# Shaping a nanobody against a SnoaL-like protein

The target is a SnoaL-like domain-containing protein from Pseudomonadota.

Target sequence: MSDAVTDYDHLLRSNLNRVFNERDPAKREAAIAELFVETPVMFEPTDIVQGRDAISQVAGQLLQKFGADFAFVPIATAVGHHGLARLAWQAGPRGGPVAVTGADVAEIVDGRIARLWVLLDPPT

Starting nanobody: EVQLVESGGGLVQPGRSLTLSCAASGFTSPPPYMGWYRQAPGKQRELVAAINDDETKYADSVKGRFTISRDNAKNSIYLQMNSLRPEDTALYYCAAFGKEEFSLYWGQGTQVTVSS

Computed backbone of the complex, before any changes:
Amino acid sequence: MSDAVTDYDHLLRSNLNRVFNERDPAKREAAIAELFVETPVMFEPTDIVQGRDAISQVAGQLLQKFGADFAFVPIATAVGHHGLARLAWQAGPRGGPVAVTGADVAEIVDGRIARLWVLLDPPT
Amino acid sequence: EVQLVESGGGLVQPGRSLTLSCAASGFTSPPPYMGWYRQAPGKQRELVAAINDDETKYADSVKGRFTISRDNAKNSIYLQMNSLRPEDTALYYCAAFGKEEFSLYWGQGTQVTVSS
Repeated sequence: MSDAVTDYDHLLRSNLNRVFNERDPAKREAAIAELFVETPVMFEPTDIVQGRDAISQVAGQLLQKFGADFAFVPIATAVGHHGLARLAWQAGPRGGPVAVTGADVAEIVDGRIARLWVLLDPPT
Repeated sequence: EVQLVESGGGLVQPGRSLTLSCAASGFTSPPPYMGWYRQAPGKQRELVAAINDDETKYADSVKGRFTISRDNAKNSIYLQMNSLRPEDTALYYCAAFGKEEFSLYWGQGTQVTVSS
């Protein structure tokens, strides 16, 4: 059992902060190259996003739609084992109440994200 | 086709009250987050008050004077502004987050001017 060497919380928090909260495309792309495998796949509720470049484009488009104050914030420590990890998050404009909650579920290969599921919680 | 329509702005004397209204339409489902922002000339837009299903939040500068409320049947929010001060002078914007749209939407704004 060597999955204890993988810091799942650090990896998934880094993805949230350095990719999905990063508005500078060059910084975001550098982070994706560090955090993701060469050919990653991201599964969103309505779309499948293939490849590092496509993930960067989707993240940038999302941030543009949400406006400058929007941020994703982890709401608990990630849990993971055997190459699968989950991080719960909330999102909304800074200083405002929460607009949406969800979770990232990731398949990790050699310390990098290979597949990422973006799950939205239903409205409460 | 998403629309946010503000109304209720105007010119008032210090110490008086105004009520702002914002009607939302065109969202796939009711927005889980709606709020009021304001922008004074030469300043950044700032949150004034916001509401979701569970709670309200207020800027420190308006606590105790302003009250946000929501009418889910009309898909509308309101801002009751009491004890208005000259520093409350700003363009007031309604904002709403569309969950299915994954976007924050803005109205055109309604001007509030507080002066003697």

Residues are numbered sequentially along each chain, not by an antibody scheme. All structures and effects on binding come from computer modelling rather than measurement.

The site is largely nonpolar. On one side, the target's P93, P97 and A99 meet binder Y33, while binder A50, N52, E55 and K57 gather around the same P97. On the other, the target's L62, K65, F66, F70, V100, L120 and P123 receive the nanobody's CDR3 loop. The starting design serves as the first lead.

## Mutant 1: Y33->K

The CDR1 change Y33->K is predicted to impair binding. The tyrosine lies against target P93, P97 and A99, whereas the lysine mutant cannot be placed reliably. Prolines pair well with aromatic rings, and a flexible, charged chain is probably a poor substitute. The starting design remains the current lead.

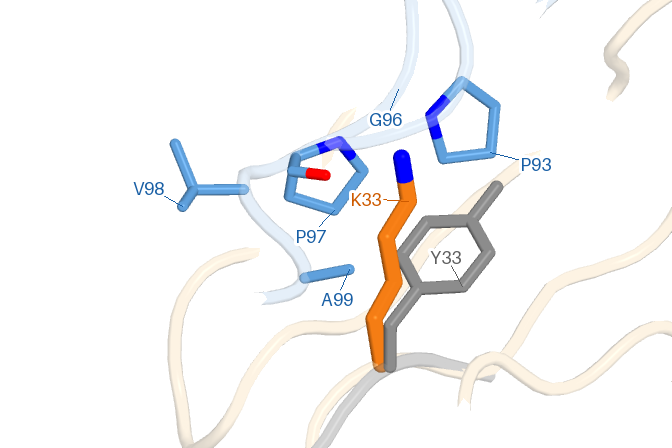
Y33->K laid onto the earlier design's pose, with the old side chain in gray, the new one in orange and target residues, including P93, P97 and A99, in blue. Here and below, any dashes link polar atoms that lie close in one sampled model; a bond that most other predictions lack is treated as absent in the text.

## Mutant 2: F97->N and F102->I

Making F97->N and F102->I in CDR3 leaves predicted affinity about the same. Binder F97 touches target F66, F70, A99 and V100; asparagine trades these contacts for a hydrogen bond to the A99 backbone. Isoleucine at 102 keeps target L62, F66 and L120 and adds F72.

The nanobody also shifts. Its L47 reaches target P93 and its W106 bonds to the target K65 backbone, while its K99 loses a hydrogen bond to the target D121 backbone. Gains and losses may cancel, and neither change is kept.

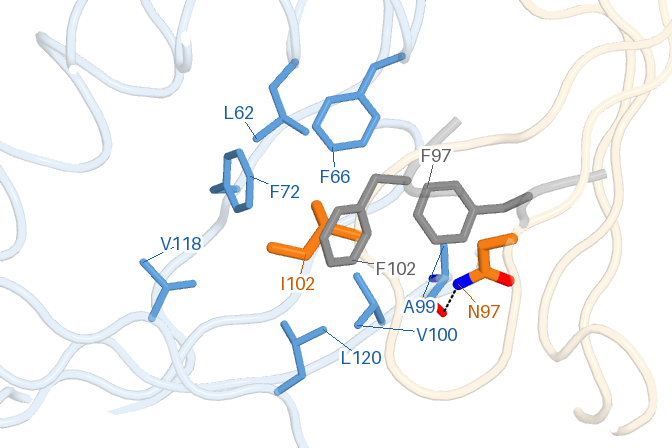
F97->N and F102->I among target residues including L62, F66, F72, A99 and L120.

## Mutant 3: N52->I and S103->N

Predicted affinity falls with N52->I in CDR2 and S103->N in CDR3. In the current lead, N52 rests on target P97 and hydrogen-bonds to the V98 backbone, and binder S103 touches target K65. The mutant's position is uncertain. An isoleucine side chain cannot form that hydrogen bond, a plausible cost, but the two changes are not separated. Both are dropped.

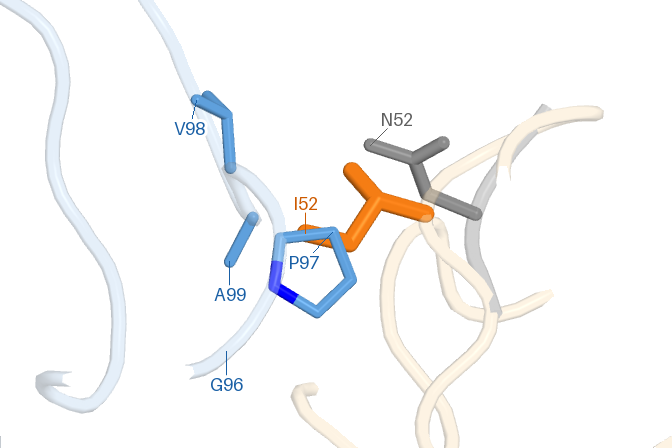
N52->I overlaid on the earlier design's pose, beside target G96, P97, V98 and A99.

## Mutant 4: E55->S and F102->M

Together, E55->S in CDR2 and F102->M in CDR3 are expected to enhance affinity. Serine only grazes target P97, which the glutamate leaned on. Methionine retains target L62, F66 and L120 and also reaches F72 and V100, perhaps because a flexible chain follows this hydrophobic surface better than a rigid ring. Elsewhere, binder P32 gains contact with target A99, and binder Y33 with target F70. Neither change can be credited alone, and both enter the current lead.

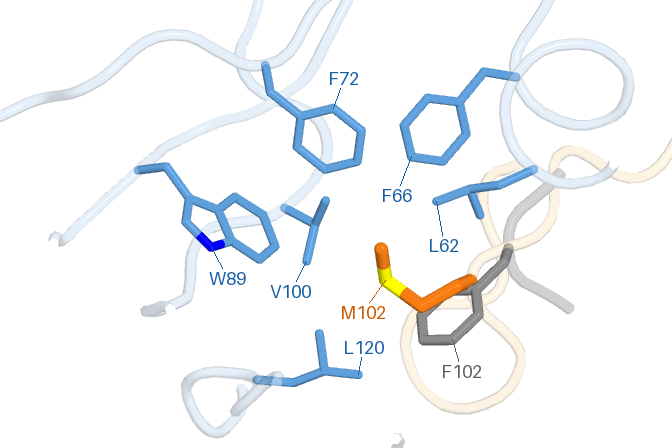
F102->M with target L62, F66, F72, W89, V100 and L120.

## Mutant 5: A50->K and K57->M

The CDR2 pair A50->K and K57->M brings a large predicted loss. Binder A50 sits against target P97. Binder K57 now runs along target G95, G96 and P97 and hydrogen-bonds to the R94 backbone. No dependable complex emerges for the mutant. Lysine may be too long and too charged for the alanine's place, and methionine gives up a polar tip. The current lead stands.

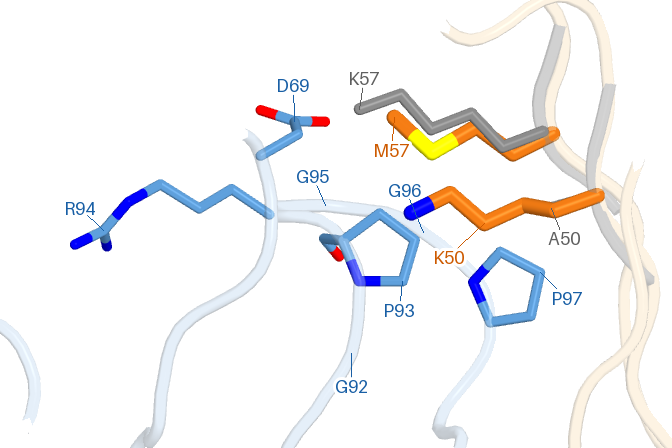
A50->K and K57->M laid onto the earlier design's pose, near target D69 and the stretch from G92 to P97.

## Mutant 6: P32->T and L104->F

Combining P32->T in CDR1 with L104->F in CDR3 is expected to reduce affinity sharply. Binder P32 touches target A99. Binder L104 nestles against target F66 and F70, and its backbone hydrogen-bonds to that of target K65. The mutant's contacts cannot be assigned with confidence. Losing proline could loosen CDR1, or the new ring could crowd the target's phenylalanines. Neither change is carried forward.

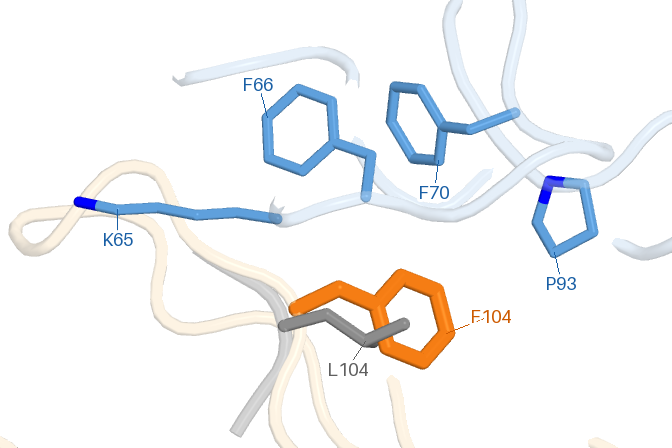
L104->F beside target K65, F66, F70 and P93.

## Mutant 7: L104->F

On its own, L104->F is predicted to impair binding severely, and it is discarded. Leucine's fit against target F66 and F70 gives way to an uncertain arrangement. This change is enough to account for the previous loss, though the effect of P32->T remains unknown. Both leucine and phenylalanine are hydrophobic, so size and shape seem to be what matter here.

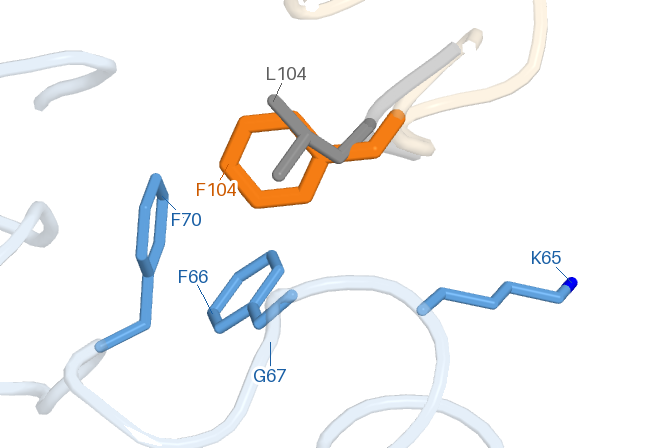
L104->F overlaid on the earlier design's pose, with target K65, F66, G67 and F70.

## Mutant 8: K57->Y

With K57->Y in CDR2, predicted affinity rises. Tyrosine covers target G95, G96 and P97 as lysine did, but lacks the hydrogen bond to the R94 backbone. Glycines leave a loop's backbone exposed, and a flat ring may lie on it well enough to outweigh the lost bond. This mutant becomes the current lead.

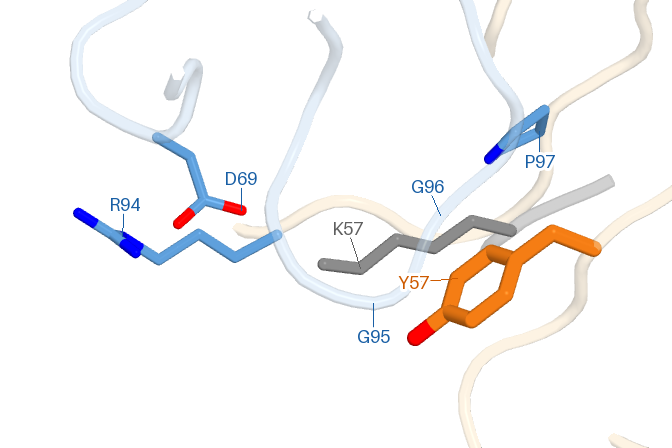
K57->Y with target D69, R94, G95, G96 and P97.

## Mutant 9: Y33->F and Y57->V

Y33->F and Y57->V together are expected to hurt considerably. Phenylalanine at 33 preserves the contacts with target F70, P93, P97 and A99. Valine at 57 still meets target G96 and P97 but falls short of G95. Reduced coverage of that loop is the likelier cause, although this pair alone cannot prove it. The current lead keeps both tyrosines.

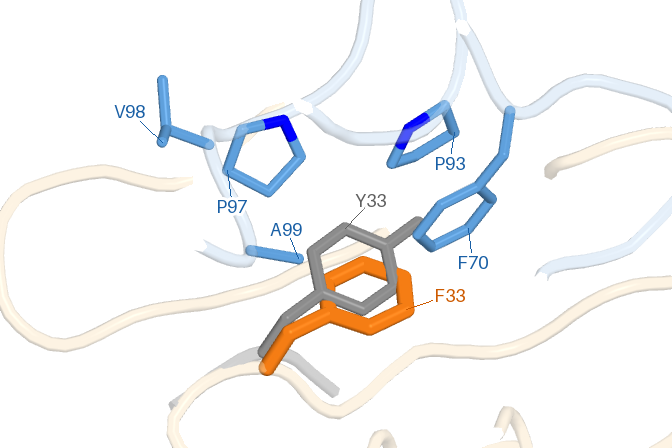
Y33->F against target F70, P93, P97, V98 and A99.

## Mutant 10: N52->D and F97->W

Predicted affinity falls steeply with N52->D and F97->W. In the current lead, N52 bonds to the target V98 backbone, and binder F97 fits among target F66, F70, A99 and V100. The mutant has no well-defined placement. Aspartate lacks asparagine's hydrogen-bond donor, and tryptophan may overfill the space; either could be responsible. Both are set aside.

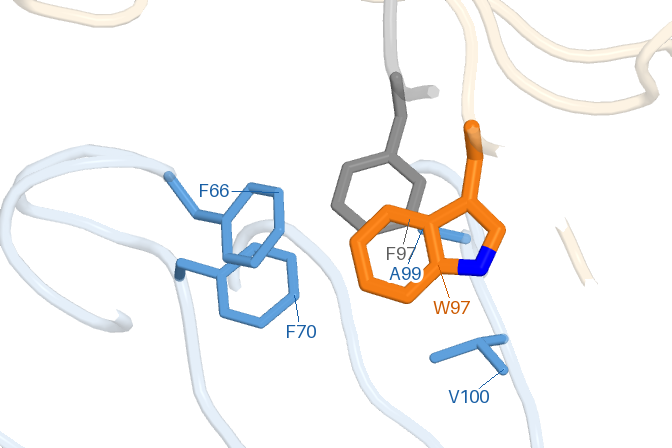
F97->W among target F66, F70, A99 and V100.

## Mutant 11: Y33->H and N52->D

Pairing Y33->H with N52->D gives a large predicted loss, so the current lead is unchanged. What becomes of the ring's contacts with target F70, P93, P97 and A99, or of the bond to target V98, is unresolved. Histidine is smaller and more polar than tyrosine and may suit this patch less well. Every mutant that replaces binder N52 fares worse, which suggests that it matters, but each carries a second change.

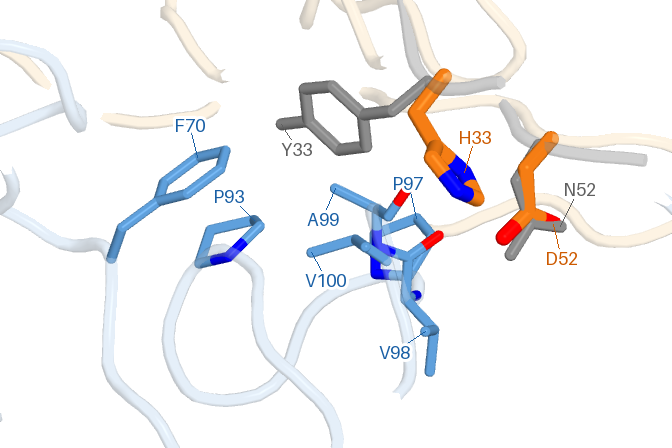
Y33->H and N52->D laid onto the earlier design's pose, near target F70, P93, P97, V98 and A99.

## Mutant 12: S29->H and E100->S

S29->H in CDR1 and E100->S in CDR3 are predicted to improve binding. Neither position touches the target consistently, before or after, so the contacts do not explain the result. An effect on loop shape or overall charge is possible. Both changes join the current lead.

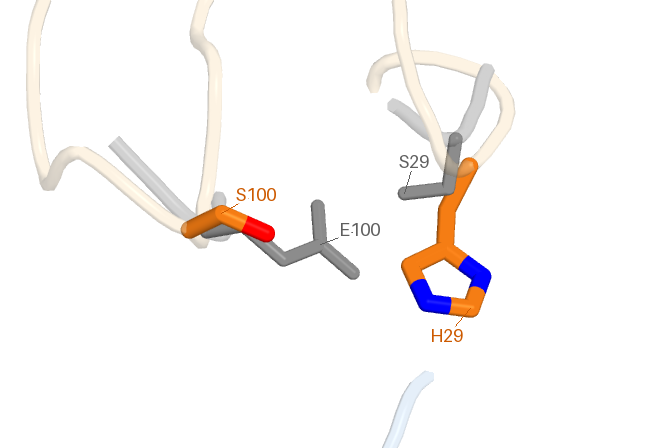
S29->H and E100->S, with no target residue near enough to be drawn.

## Mutant 13: Y33->F and S103->R

Y33->F combined with S103->R is expected to help. Phenylalanine keeps target F70, P93, P97 and A99, and arginine touches target K65 as serine did. The new interaction lies in the framework, where binder Y37 now contacts and hydrogen-bonds to target D69.

The gain cannot be assigned to either change. It does suggest that the hydroxyl at 33 is dispensable, pointing again to Y57->V as the trouble in mutant 9. This mutant is now the current lead.

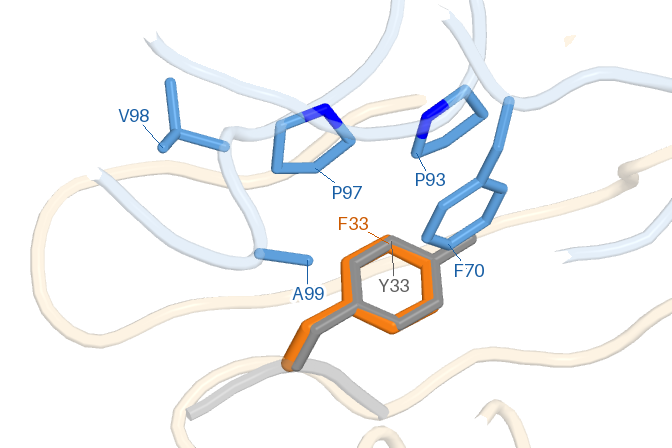
Y33->F with target F70, P93, P97, V98 and A99.

## Mutant 14: F97->V

The CDR3 change F97->V is expected to reduce affinity. Valine holds on to target F66 but loses F70, A99 and V100, and the nanobody moves. Binder F33 parts from target F70, and binder Y37 leaves target D69 to bond with the F66 backbone. Binder Y57 picks up target P93 and a hydrogen bond to D69, apparently too little to make up for the missing ring. The current lead retains F97.

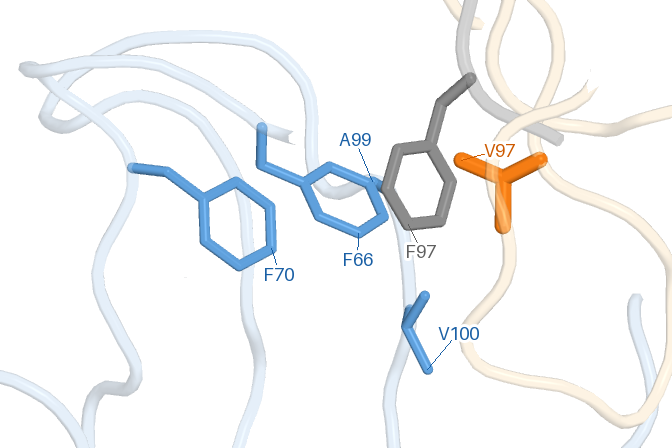
F97->V beside target F66, F70, A99 and V100.

## Mutant 15: F33->R and M102->Y

With F33->R and M102->Y, predicted affinity falls a long way. Binder F33 covers the target's proline patch and binder M102 lies against target L62, F66, V100 and L120, but the mutant cannot be positioned with any certainty. Arginine puts a charge where lysine was unfavorable, and tyrosine brings a rigid ring and a hydroxyl to a greasy surface. Both may contribute, and neither is kept.

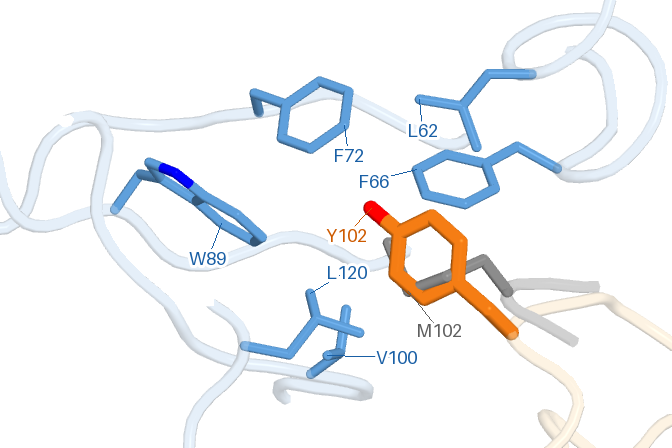
M102->Y overlaid on the earlier design's pose, with target L62, F66, F72, W89, V100 and L120.

## Mutant 16: P32->K

P32->K in CDR1 is predicted to impair binding greatly. The proline only brushes target V98 and A99, while lysine forms a hydrogen bond to target T124. However, binder F33 loses target F70, and binder Y37 exchanges target D69 for the F66 backbone. Proline may matter chiefly by holding CDR1 in shape, and it stays in the current lead.

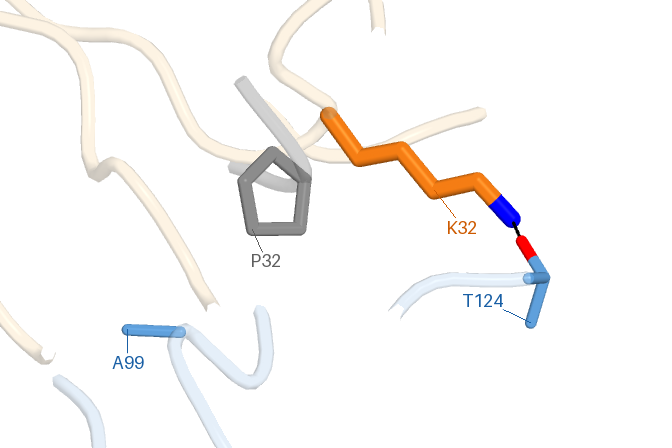
P32->K with target A99 and T124.

## Mutant 17: S55->D

S55->D in CDR2 makes no appreciable difference to predicted affinity. Serine and aspartate both merely skim target P97, consistent with a tolerant position at the rim. The serine is retained.

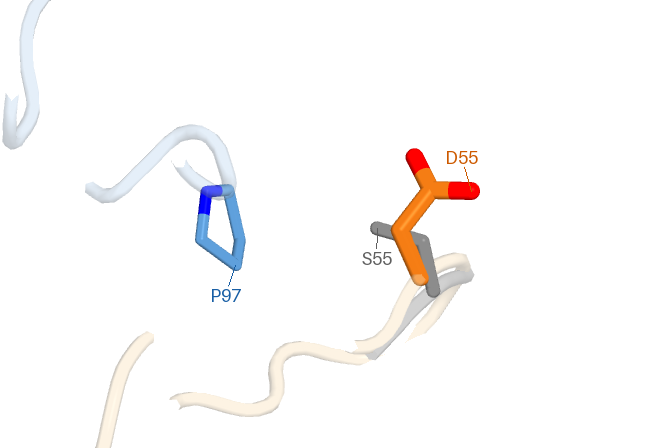
S55->D next to target P97.

## The resulting design and what the target wants

The best design is mutant 13, which carries S29->H, Y33->F, E55->S, K57->Y, E100->S, F102->M and S103->R. It shows a large predicted gain over the start, and its interface is modelled with confidence.

Final sequence: EVQLVESGGGLVQPGRSLTLSCAASGFTHPPPFMGWYRQAPGKQRELVAAINDDSTYYADSVKGRFTISRDNAKNSIYLQMNSLRPEDTALYYCAAFGKSEMRLYWGQGTQVTVSS

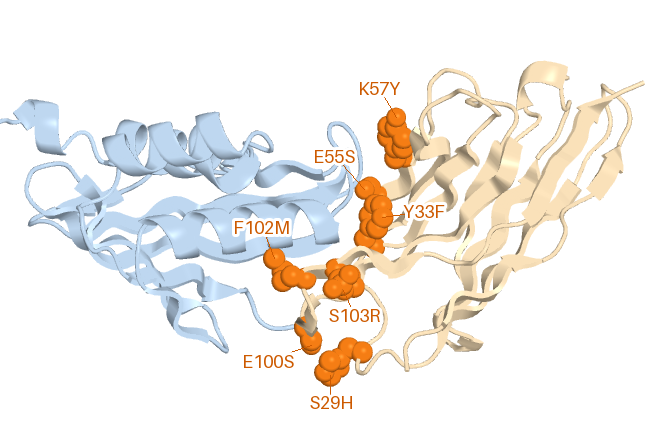
The whole final complex, with the target in pale blue, the binder in pale orange and the side chains that differ from the start as orange spheres.

Around the target's P93 to A99 stretch, the predictions favor aromatic rings: phenylalanine or tyrosine at binder position 33 against the prolines, and tyrosine at 57 along the glycines. A small A50 and a hydrogen-bonding N52 appear worth keeping, though the evidence comes only from paired changes.

On the hydrophobic surface around target F66, they favor phenylalanine at binder position 97, methionine at 102 and leucine at 104. Asparagine at 97 with isoleucine at 102 roughly matches the starting design, so other arrangements are possible. Hydrogen bonds border this core, from binder Y37 to target D69, from binder K99 to the backbone of target D121 and P122, and from the CDR3 backbone to target K65.

The predictions argue against a positive charge at binder position 33, valine at 97, a bulky ring at 104 and lysine in place of P32, while position 55 accepts either serine or aspartate. Overall, they favor close nonpolar fit over a new hydrogen bond gained at its expense.